# Mutating a minibinder against a Holdemania DUF3284 domain-containing protein

Target sequence: MKHTFHLRAAKEEVFDYFIDVLLQDVLAYTGQTLSRSQLKEGFTYRKNLSSNPKKPRIATVRLTEYHYPEHYAVIYTRDDFRKRAVYDLSDEPQGCRFVMTQQQEKKLRDESGALLWTVTESAEREGKPSLMTRLRMRTVVRQLRKRPKTAVVL

Starting binder: DVYMFLKYIVVFEEASIKRFFDPDIPSSPAAIEAEAEEEYEKLKKAADPDDEMLPEKEFVKGFMDFVTQ

All structures and binding effects here are computed estimates that only experiments could confirm.

## Helix 3 and the neighboring helix 1

Problem: The starting binder has no reliable placement on the target, so the contacts of its D65, in helix 3, are unknown. Does D65->E make it a better or a worse binder?

Solution: A far better binder, by prediction, and this mutant becomes the baseline. E65 hydrogen-bonds to target S130, perhaps helped by glutamate's longer reach.

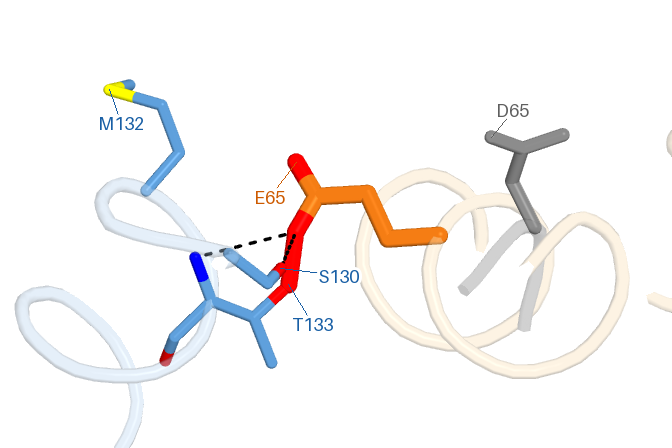
D65->E near target S130, M132 and T133, with the old side chain gray, the new one orange and target residues blue. Throughout, dashed lines are the polar contacts of just the one model drawn; a bond that most other predictions lack is treated as absent in the text.

Problem: Binder Y3 rests against target Y17, E65 bonds to target S130, and loop residues D50 and L54 make no lasting contact. What is the call on Y3->E, D50->G, L54->V and E65->S: keep, cut, or indifferent?

Solution: Cut; predicted binding worsens sharply, and the mutant cannot be placed reliably. Losing the aromatic packing or the glutamate could be responsible, but the mutations cannot be separated.

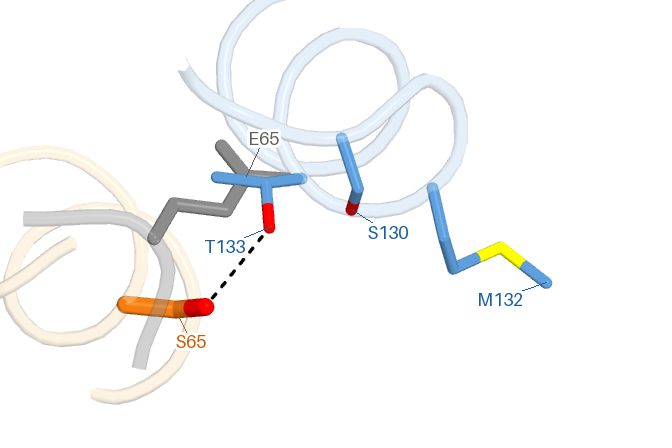
E65->S beside target S130, M132 and T133.

Problem: Binder F5 touches target F5 and L7, while E14 pairs with target K47 near the like-charged D25. F21 nestles among target L49, Y76, T77, R78, F81 and K83, and E65 bonds to target S130. With F5->L, E14->Y, F21->W and E65->W, would binding suffer?

Solution: Yes, predicted binding suffers badly, with no dependable pose. Tryptophan may be too bulky for the F21 site, though any of the four could contribute.

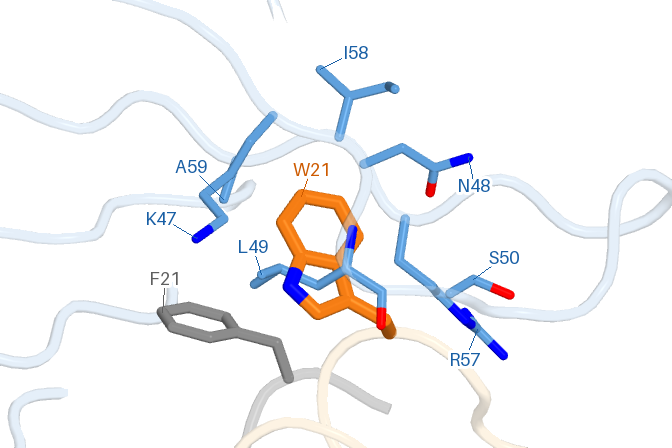
F21->W laid onto the baseline pose, near target K47, L49 and R57.

Problem: Binder K61, in helix 3, has no steady target partner. Does K61->D improve affinity?

Solution: No, predicted affinity drops steeply and the placement becomes uncertain. The contacts do not explain this; reversing the charge or introducing a poor helix former might.

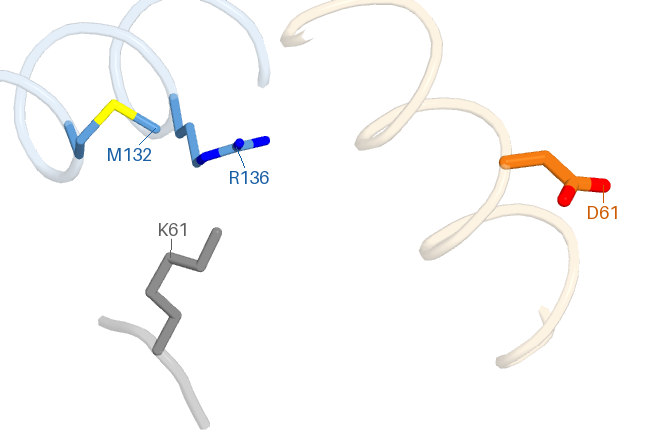
K61->D laid onto the baseline pose, near target M132 and R136.

Problem: Binder K18 leans on target L49, K57 and G62 make no lasting contact, and E65 bonds to target S130. Do K18->R, K57->E, G62->A and E65->D make a better or a worse binder?

Solution: A better binder, as modelled, and all four enter the baseline. R18 still touches target L49 and hydrogen-bonds to its backbone and to target Y29. A62 meets target L131, E57 stays free, and D65 only grazes target K128, S130 and L131. Alanine may steady helix 3 while adding nonpolar contact, but no mutation earns the credit alone. With the original aspartate back, the S130 bond appears dispensable here.

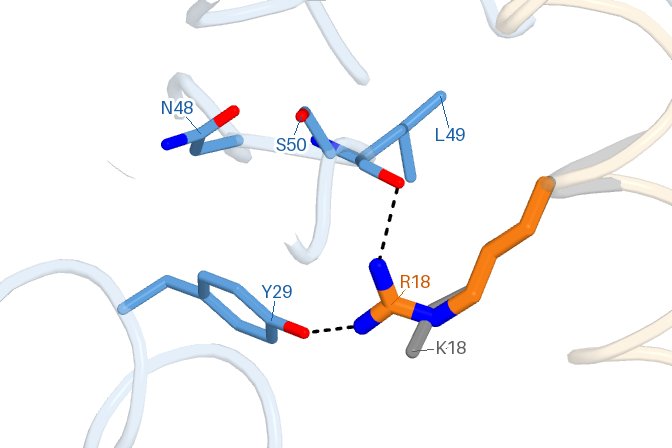
K18->R beside target Y29, N48, L49 and S50.

## The face of helix 1

Problem: Binder F5 touches target F5 and L7, V10 touches target F18 and V21, E14 pairs with target K47, and R18 bonds to target Y29 and L49. Keep, cut, or indifferent on F5->L, V10->A, E14->D and R18->A?

Solution: Cut; computed binding worsens. L5 loses steady contact, while A10, D14 and A18 merely brush target F18, K47 and L49, respectively. Binder Q69 gains contact with target K128, but the smaller side chains probably leave helix 1 loosely seated.

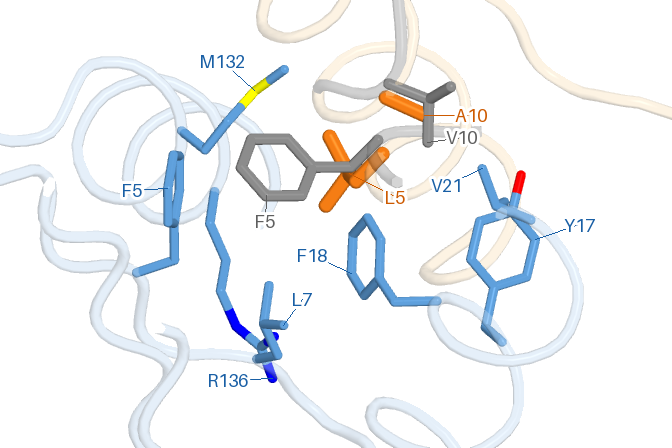
F5->L and V10->A facing target F5, L7, F18 and V21.

Problem: Binder F12 lies against target M132, and I17 against target L49 and Y76. E52 has no steady partner, and E58 skims target L131 and R138. Would binding suffer with F12->T, I17->Y, E52->Q and E58->T?

Solution: Yes, binding is expected to suffer greatly. T12, Q52 and T58 hold no contact. Y17 touches target Y76 and K83 and hydrogen-bonds to target Y87, and binder F21 gains a backbone hydrogen bond with target R78. The new bonds may not repay the lost nonpolar packing, although no single cause is isolated.

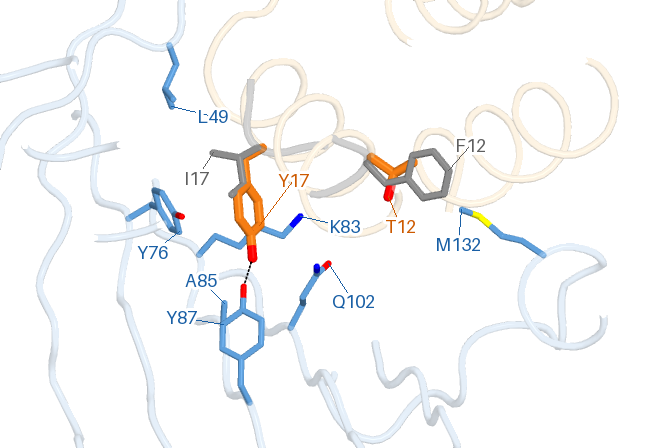
I17->Y and F12->T among target L49, Y76, K83, Y87 and M132.

Problem: Binder V10 sits against target F18 and V21. Does V10->A alone improve affinity?

Solution: No, predicted affinity falls sharply. A10 scarcely reaches either residue, the binder shifts, and its Y3 hydrogen-bonds to target E13. Valine's branches likely fill a hydrophobic space that alanine cannot. The earlier mutant containing V10->A loses less, so these effects do not seem to add simply.

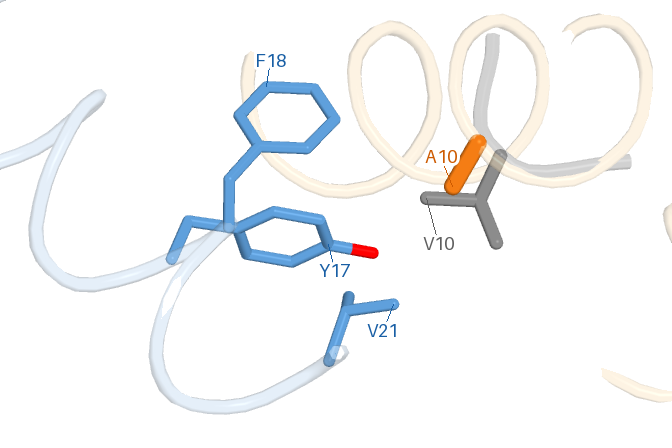
V10->A beside target Y17, F18 and V21.

## The target strands around H3 and M100

Problem: Binder F66, in helix 3, rests on target H3. Does F66->Y make a better or a worse binder?

Solution: Neither; predicted binding stays comparable, and F66 remains. Y66 keeps target H3, adds target M132 and hydrogen-bonds to target Q102. Binder E13 also bonds to Q102 but loses its packing with target Y87, while binder E52 and L54 reach target R142 and R138. The hydroxyl seems to fit without net benefit.

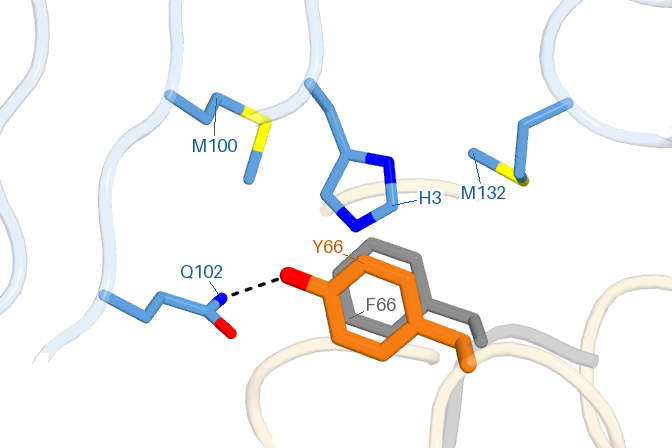
F66->Y with target H3, M100, Q102 and M132.

Problem: Binder I9, in helix 1, tucks against target F5, F18 and M100. What is the call on I9->L?

Solution: Indifferent; modelled binding is flat, and I9 stays. In a shifted pose, L9 trades target F18 for F98, binder V2 reaches target A9, and binder F5 reaches target V140 and V141. This greasy patch apparently accepts either isomer.

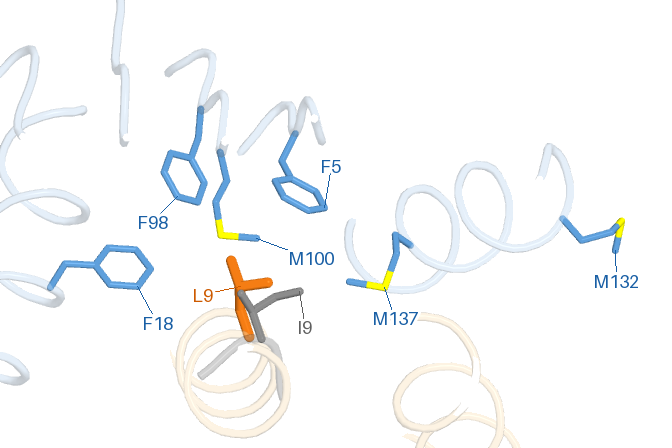
I9->L among target F5, F18, F98 and M100.

Problem: Binder E13, in helix 1, hydrogen-bonds to target Y87 and lies against it and M100. If E13->F were made, would binding suffer?

Solution: No, it is predicted to hold steady, and the baseline stands. F13 contacts target Y76, A85, M100 and Q102. The pose moves: binder I17 gains target K83, I9 loses target M100, and R18 loses both hydrogen bonds. Gains and losses plausibly cancel.

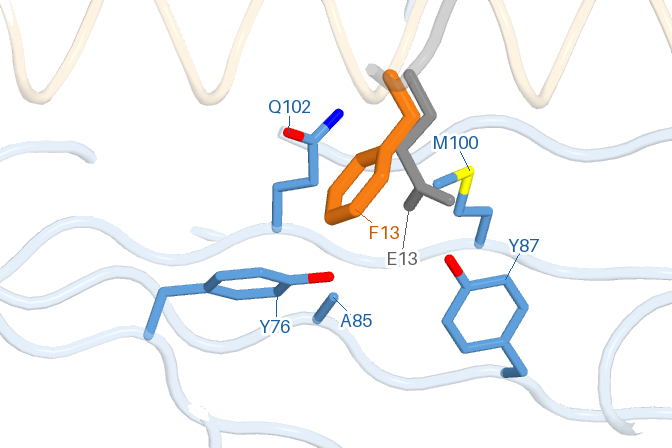
E13->F among target Y76, A85, Y87, M100 and Q102.

## The patches around target L131 and L49

Problem: Binder D65 lightly touches target K128, S130 and L131. Does D65->P improve affinity?

Solution: No, computed affinity drops heavily. P65 has no steady partner and the pose shifts. Binder V2 gains target A9, but F66 and Q69 leave target H3 and M1. Proline, lacking a backbone NH, probably disrupts the end of helix 3.

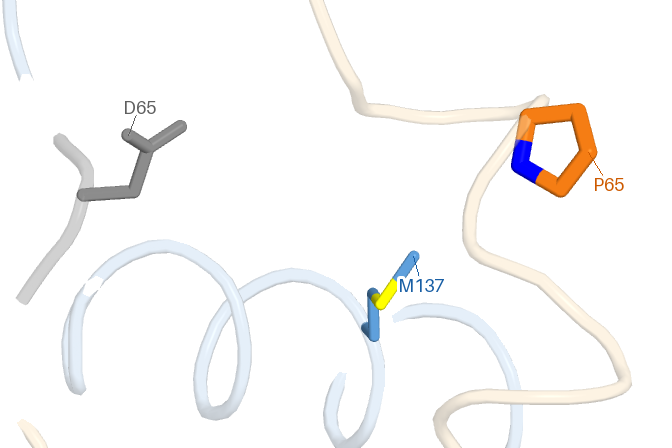
D65->P near target M137, with the old binder laid onto the new pose.

Problem: Binder R18 lies on target L49 and hydrogen-bonds to its backbone and to target Y29. Does R18->L make a better or a worse binder?

Solution: Neither; the prediction is comparable, and R18 stays. L18 touches target L49 and S50. Binder V2, I9 and I17 gain target A9, F98 and K83, respectively, while E14 loses its salt bridge and F21 loses target T77 and R82. Arginine's hydrogen bonds thus look replaceable.

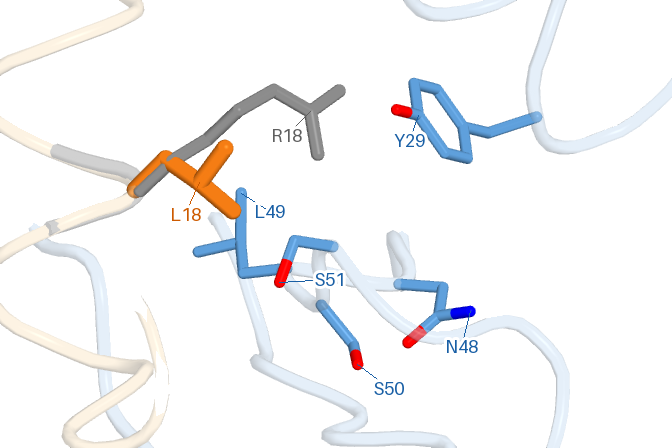
R18->L beside target Y29, L49 and S50.

Problem: Binder Y3 touches target Y17, and I9 touches target F5, F18 and M100. L54 now meets target L135, and K61 grazes target L131. Keep, cut, or indifferent on Y3->L, I9->L, L54->A and K61->D?

Solution: Cut; predicted binding is far worse, with no trustworthy placement. K61->D is a likely contributor, since it is harmful alone on an earlier baseline whereas I9->L alone is neutral. The other two may also matter.

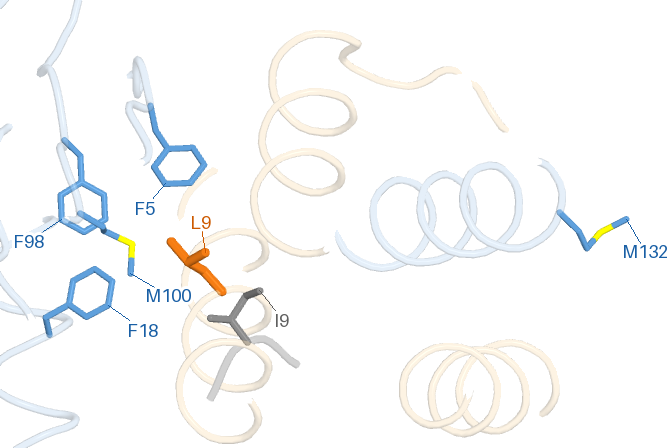
I9->L near target F5, F18, F98, M100 and M132.

Problem: Binder R18, late in helix 1, engages target Y29 and L49. Would binding suffer with R18->P?

Solution: No, it is expected to hold steady, leaving the baseline unchanged. P18 still touches target L49. Binder I17 trades target L49 for K83, K61 reaches target R134, and E14 loses its salt bridge. The helix may tolerate proline this near its end, with the ring supplying enough nonpolar contact.

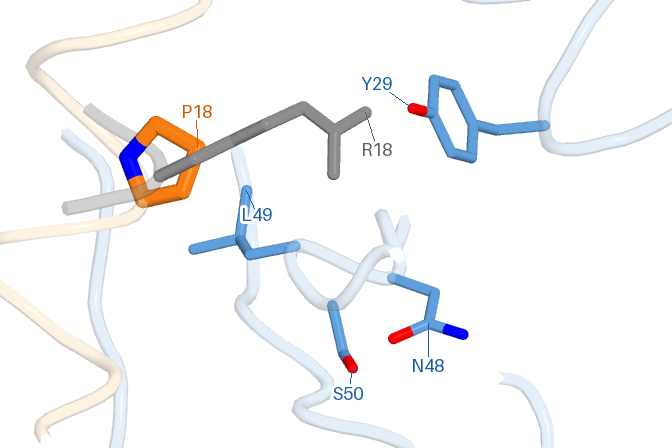
R18->P beside target Y29, N48, L49 and S50.

Problem: Binder A62, in helix 3, sits against target L131. Does A62->V improve affinity?

Solution: No, predicted affinity plunges, and no reliable pose remains. Branched valine may crowd a tight spot, and it favors helices less than alanine does.

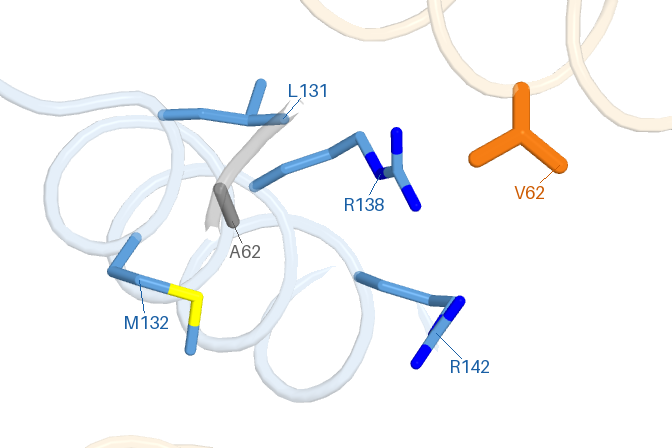
A62->V laid onto the baseline pose, near target L131, M132, R138 and R142.

## The whole interface

The best design carries K18->R, K57->E and G62->A, with position 65 back at aspartate. It has a confidently modelled interface and is predicted to bind far better than the start.

Final binder: DVYMFLKYIVVFEEASIRRFFDPDIPSSPAAIEAEAEEEYEKLKKAADPDDEMLPEEEFVKAFMDFVTQ

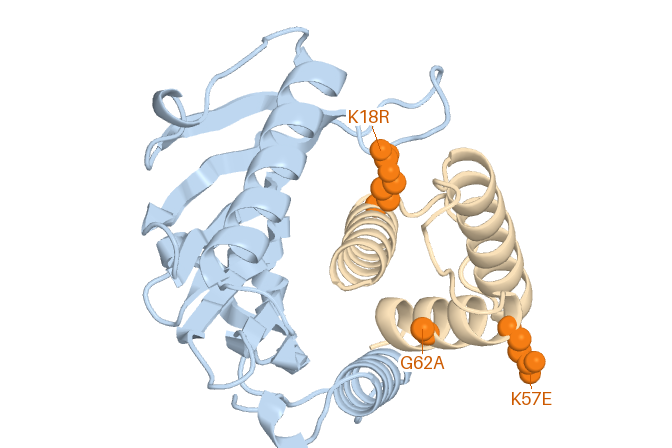
The final complex, with the target pale blue, the binder pale orange and side chains that differ from the start as orange spheres.

The predictions favor a broad hydrophobic face on helix 1. Binder Y3, F5, L6, I9 and V10 cover target F5, L7, Y17, F18, V21 and M100, and F12 meets target M132. Binder I17, F20 and F21 cover the region around target L49, Y76 and F81. Position 10 prefers valine to alanine, while position 9 accepts isoleucine or leucine.

Polar contacts accompany this face. Binder S16 bonds to target K83, and acidic E14, D22 and D24 pair with the target's basic K47, R57 and K55, although comparable mutants do without the E14 bridge. Position 13 takes glutamate or phenylalanine, and position 18 takes arginine, leucine or proline, each touching target L49.

On helix 3, the predictions favor a small alanine at 62 against target L131 and accept phenylalanine or tyrosine at 66 against target H3. They disfavor aspartate at 61, valine at 62, proline at 65 and trimming the hydrophobic side chains of helix 1, and they do not reliably reward extra hydrogen bonds.